# An antibody Fv against a Citrobacter tail fiber assembly protein

## The starting design

The target is a tail fiber assembly protein from the Citrobacter freundii complex, possibly a single domain of it. All structures and binding effects described here are computed, and none has been measured.

Target: IKPDDNGYPVASEPVIDYVATAEAERTSRMSVATLRINNLVEAQDDGDIADAELAELTTLREYRTKLRRLDVSNAPDVEWPAYPA

Starting Fv: VH: EVQLVESGGGLVQPGGSLRLSCAASGFSLSIFDIHWVRQAPGKGLEWVARIWPLMGTINYADSVKGRFTISADTSKNTAYLQMNSLRAEDTAVYYCARPEDPTLYTSLAYWGQGTLVTVSS VL: DIQMTQSPSSLSASVGDRVTITCRASQDIDYLLAWYQQKPGKAPKLLIYSAAFRQSGVPSRFSGSGSGTDFTLTISSLQPEDFATYYCQQGSSYTSTFGQGTKVEIK

Numbering is sequential along each chain. Binder residues are marked heavy or light, and unmarked residues belong to the target.

The Fv lies along a target helix running from Y18 to R36. The light chain covers the helix's beginning and the nearby loop from A75 to W80, while CDR-H3 crosses the middle, around R29. Heavy W52, L54 and M55 meet the far end at V32, L35 and R36. E25 takes hydrogen bonds from both chains.

## CDR-L2, CDR-H3 and their neighbors

The first design combines heavy S28T with light F53Y. Heavy S28 has no steady target contact, while light F53 packs against T21, A22, A75, P76 and V78. The calculation strongly disfavors the pair, and no reliable pose emerges. The added hydroxyl may fit poorly among these largely nonpolar neighbors, though the heavy change could also contribute.

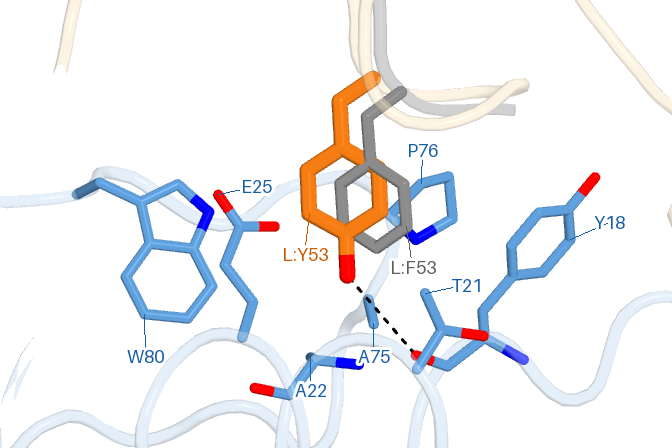
Light F53Y near target T21, A22 and P76, with the old side chain gray, the new one orange and target residues blue. Throughout, dashed lines are the polar contacts of just the one model drawn; the text counts only contacts that most of the models share.

Heavy D101W replaces a salt bridge partner of R29, and light Y49F alters a framework residue that rests on E25 and hydrogen bonds to W80. This design is expected to be a much weaker binder. Heavy W101 lies against R29 and bonds to the P81 backbone, but light F49 only grazes its neighbors. The new packing apparently cannot repay the loss of the charge pair and the hydroxyl.

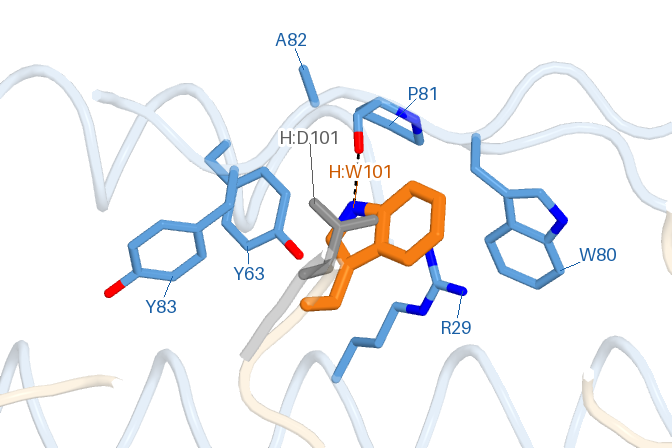
Heavy D101W with target R29, Y63, P81 and Y83.

Next come heavy Y105R and light Y31R. The heavy tyrosine packs against E25 and hydrogen bonds to it, and the light one covers T21 and A24. The changes are predicted to destabilize the complex severely. With no dependable pose, the cause is uncertain, but placing positive charge near E25 does not appear to be enough.

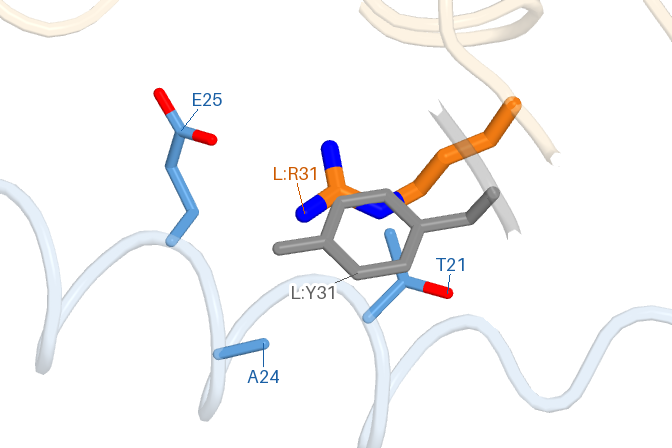
Light Y31R beside target T21, A24 and E25.

Heavy Y105I removes that same tyrosine from E25, while light F53L replaces the ring between T21, A22 and the P76 loop. The calculation favors this design, and it becomes the current lead with both changes. Heavy I105 packs against V32, and light L53 against T21, A22, E25 and P76. Heavy D101 and T103 gain hydrogen bonds to Y63, although the R29 salt bridge lapses. Smaller aliphatic side chains may let CDR-H3 settle differently, but neither change can be credited alone.

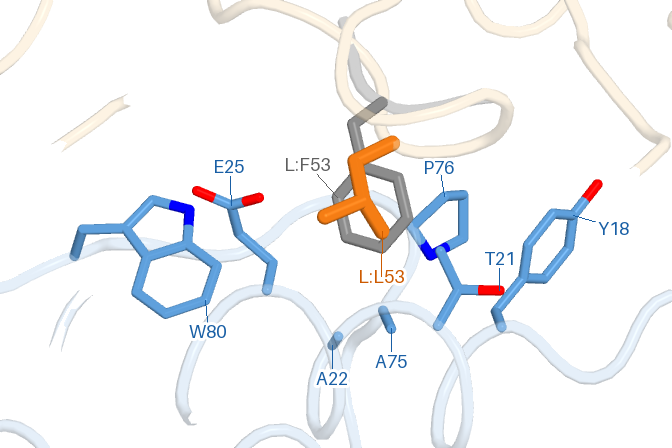
Light F53L among target T21, A22, E25 and P76.

Heavy I105Y restores tyrosine at the new V32 contact, and light L53K replaces the leucine between helix and loop. A far weaker binder is expected, and the model finds no convincing placement. Lysine would probably be costly to bury beside A22 and P76, and the reversion may undo part of the earlier gain.

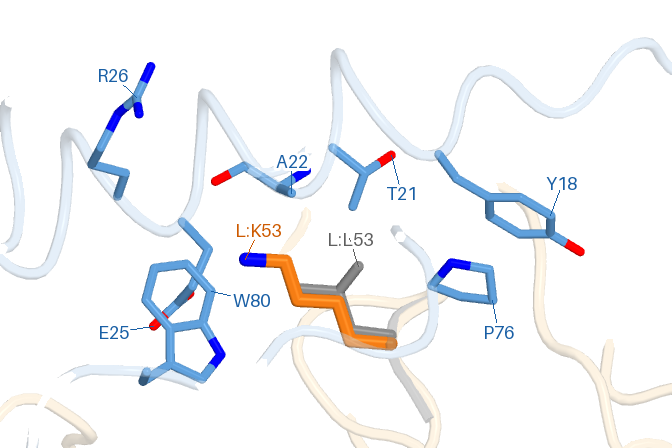
Light L53K laid onto the earlier design's pose, near target T21, A22, E25 and P76.

## The heavy chain around V32 and L35

In the current lead, heavy I31 touches Y83 and A85, and heavy M55 covers V32 and L35. Changing them together, heavy I31V and M55E, is heavily disfavored by the calculation. The pose shifts: heavy V31 keeps only Y83, heavy E55 has no steady contact, and heavy T103 leaves Y63 and Y83. A carboxylate is a likely mismatch for the hydrophobic V32 and L35 surface.

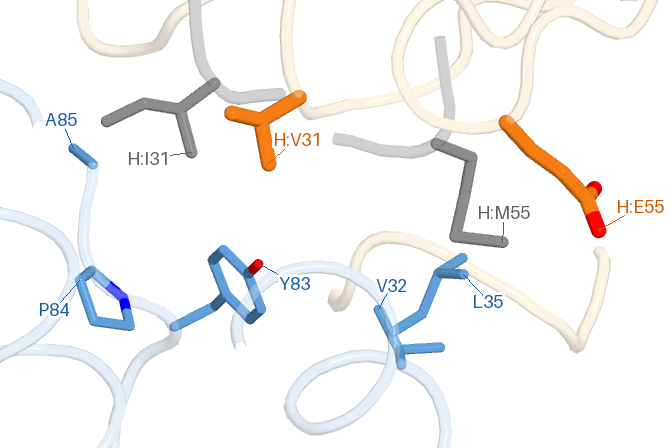
Heavy I31V and M55E with target V32, L35, Y83 and A85.

Heavy M55L alters the same contact with V32 and L35, alongside heavy L104Q at a residue lying against R29. The pair is predicted to stabilize the complex, and both changes enter the current lead. Each new side chain keeps its predecessor's partners, and heavy D101 regains its salt bridge to R29. Leucine may cover the patch with less flexibility than methionine, and glutamine may suit the charged surroundings, but their contributions are not separated.

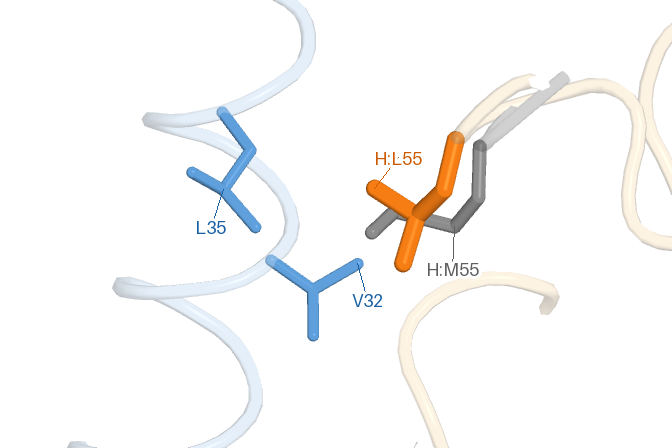
Heavy M55L against target V32 and L35.

The next design carries heavy L55P, again at V32 and L35, and heavy T103S, where threonine packs among R29, V32, Y63 and Y83 and hydrogen bonds to Y63. Predicted binding is much weaker. Heavy P55 has no stable contact, and heavy S103 touches S28, R29 and V32 but neither tyrosine. Proline probably lacks the reach and may distort the loop, while threonine's methyl may help aim its hydroxyl at Y63.

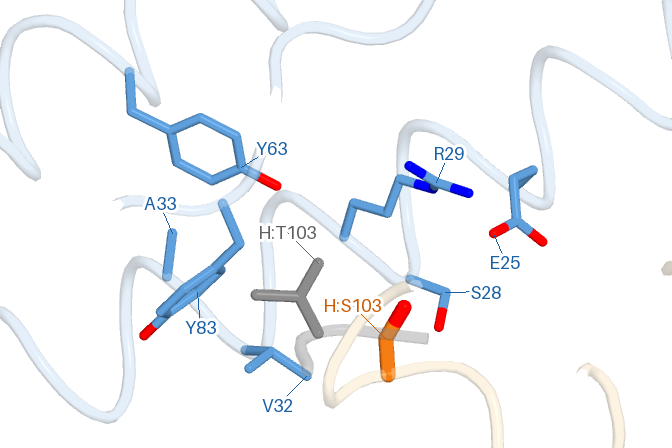
Heavy T103S with target S28, R29, V32, Y63 and Y83.

## The two ends of the helix

Heavy L54Y enlarges a residue touching R36, and light A52V enlarges one touching Y18. The calculation disfavors the result by a wide margin. Both reach further, heavy Y54 to L35 and light V52 to I16 and T21, yet heavy L55 loses V32 and L35, and heavy T103 loses R29. Extra bulk at the edges may displace more useful packing.

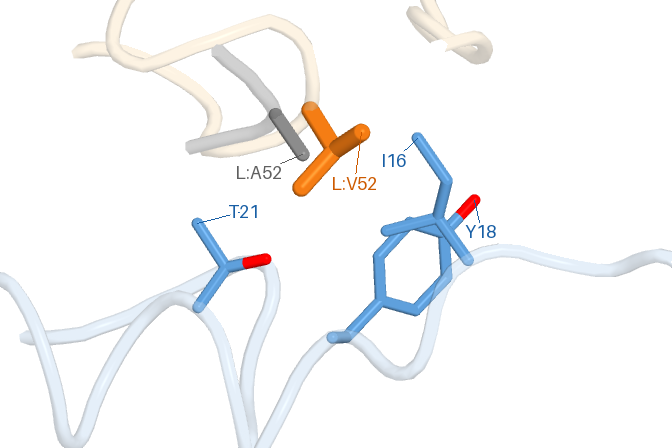
Light A52V near target I16, Y18 and T21.

Light S50L replaces a serine hydrogen bonded to E25, and light L53M replaces the leucine against T21, A22, E25 and P76. Together they are predicted to be strongly destabilizing. No trustworthy pose is available to explain this, although leucine cannot supply the hydrogen bond and could crowd the glutamate.

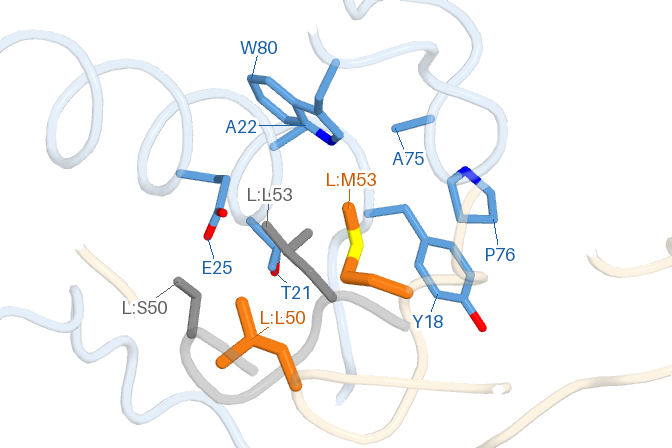
Light S50L and L53M around target T21, A22, E25 and P76.

## The contacts around R29 and E25

Heavy Q104L returns leucine to the position against R29, paired with light L53Y between the helix and P76. The design is expected to be a far weaker binder. Heavy L104 packs against V32 and makes a backbone hydrogen bond to S28, while light Y53 turns toward Y18 and bonds to its backbone. Light Y53 no longer covers T21 and A22, and heavy T103 loses Y63. Tyrosine again looks ill suited to this spot, though it is never tested alone.

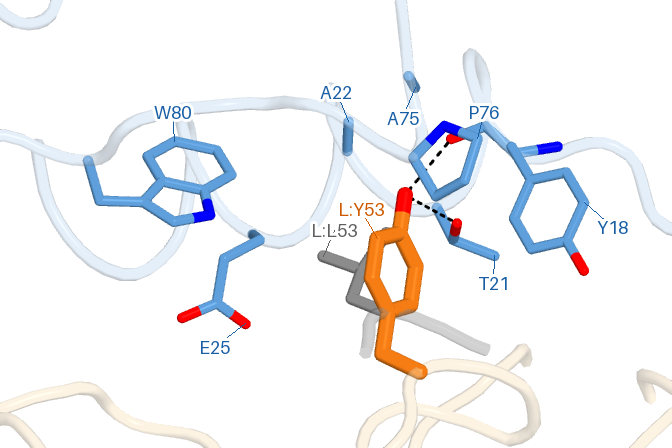
Light L53Y with target Y18, T21, A22 and P76.

Heavy D101T changes the aspartate that pairs with R29 and bonds to Y63, and heavy Q104M changes the glutamine against R29. The calculation disfavors this design. Heavy T101 merely rests on R29, and heavy M104 takes up the S28 and V32 contacts seen with leucine. Heavy T103 also loses its bond to Y63, so a weakened polar network is the likely cost.

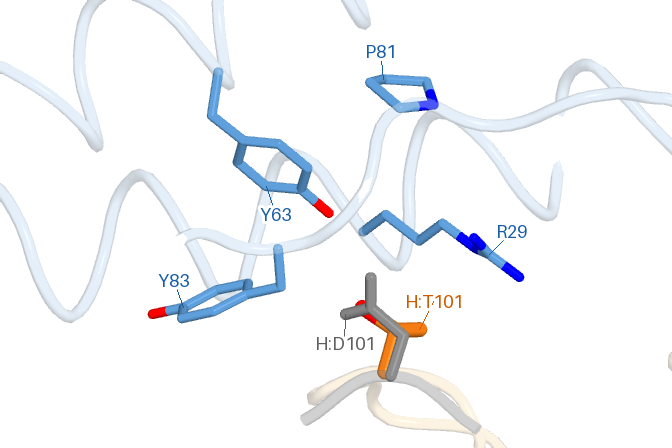
Heavy D101T beside target R29, Y63 and Y83.

Heavy L55I moves the branch point of the side chain covering V32 and L35, while light S50K replaces the serine bonded to E25. The predicted loss of stability is large, and the pose is unresolved. Lysine could pair with glutamate in principle, but may be too long for a position already in direct contact. The isoleucine's share is unknown.

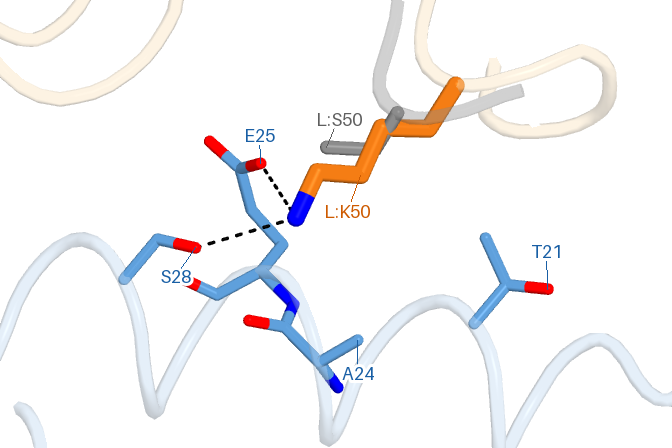
Light S50K near target T21, E25 and S28.

## The target's C-terminal loop and the light chain

Heavy I31Y changes the residue against Y83 and A85, and light Y49F removes the hydroxyl bonded to W80. A much weaker binder is expected. Heavy Y31 reaches instead to R36 and E56, hydrogen bonding to both, and light F49 packs against E25 and W80 without a polar link. Heavy L55 loses V32 and heavy T103 loses Y63, suggesting that the new bonds come at the expense of the central fit.

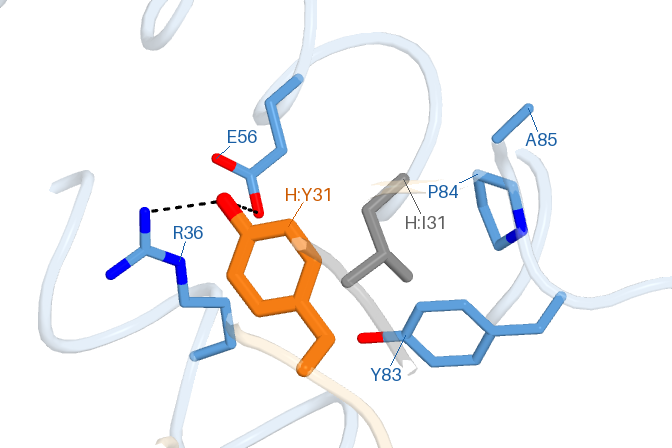
Heavy I31Y with target R36, E56, Y83 and A85.

The same two residues, with their contacts to Y83, A85 and W80, are next changed by heavy I31L and light Y49R. This pair is strongly disfavored by the calculation. Heavy L31 touches R36 in place of Y83 and A85. Light R49 forms a salt bridge with E25 but loses the W80 bond and sits close to R29, where repulsion may offset the attraction.

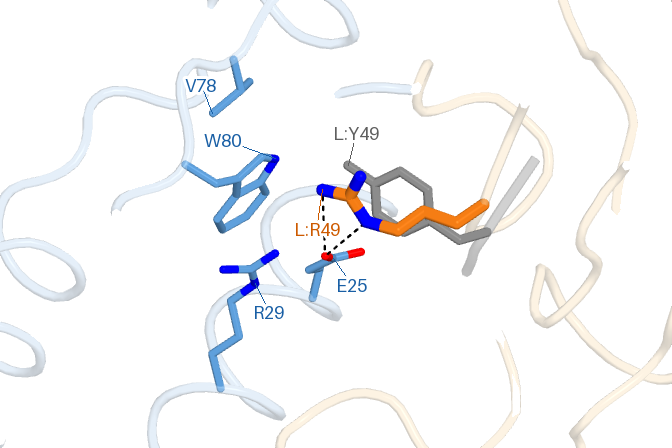
Light Y49R among target E25, R29 and W80.

Light S50T adds a methyl to the serine bonded to E25, and light S93Y changes a CDR-L3 residue with no steady contact. The design is expected to be a stronger binder and becomes the current lead. Light T50 keeps the hydrogen bond and adds packing against T21, while light Y93 reaches V32 and L35. Both plausibly help by extending coverage without giving up a polar partner, though neither is tested alone.

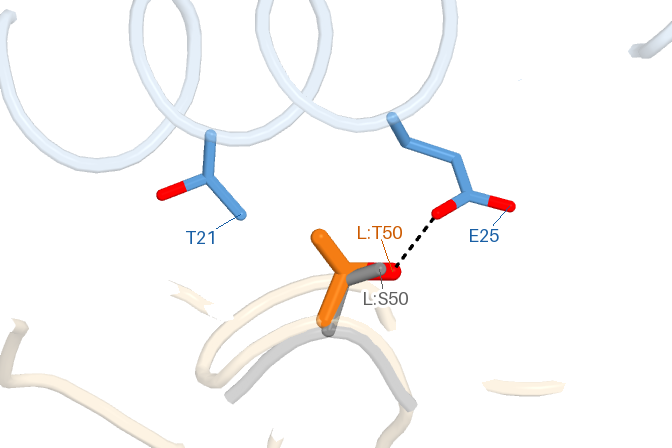
Light S50T against target T21 and E25.

## The resulting complex

This last lead is the best design overall, and the calculation favors it greatly over the start. It carries heavy M55L, L104Q and Y105I with light S50T, F53L and S93Y. Its interface is modelled with confidence and also includes light R54, which forms a salt bridge with D77 and a backbone hydrogen bond with P76.

Best design: VH: EVQLVESGGGLVQPGGSLRLSCAASGFSLSIFDIHWVRQAPGKGLEWVARIWPLLGTINYADSVKGRFTISADTSKNTAYLQMNSLRAEDTAVYYCARPEDPTQITSLAYWGQGTLVTVSS VL: DIQMTQSPSSLSASVGDRVTITCRASQDIDYLLAWYQQKPGKAPKLLIYTAALRQSGVPSRFSGSGSGTDFTLTISSLQPEDFATYYCQQGSYYTSTFGQGTKVEIK

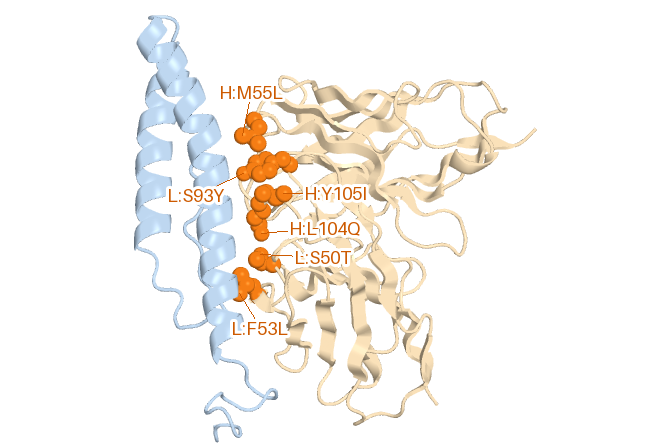
The whole final complex, with the target pale blue, the binder pale orange and side chains that differ from the start as orange spheres.

## What this target wants from a binder

Because every change came in a pair, these preferences are inferences. The predictions favor hydrophobic cover on V32 and L35, supplied by leucine at heavy 55 and tyrosine at light 93, with isoleucine at heavy 105 also on V32. Around R29 and Y63 they favor aspartate at heavy 101, threonine at heavy 103 and glutamine at heavy 104. Isoleucine at heavy 31 covers Y83 and A85, and every design replacing it scores poorly in the predictions.

On the light side, the predictions favor a small hydroxyl side chain at light 50 for E25, tyrosine at light 49 for W80, and leucine at light 53 between the helix and P76. They disfavor designs with new arginines or lysines around E25, glutamate or proline at heavy 55, or added bulk at heavy 54 and light 52. Above all, they disfavor new contacts that come with the loss of heavy L55's packing on V32 or heavy T103's hold on Y63.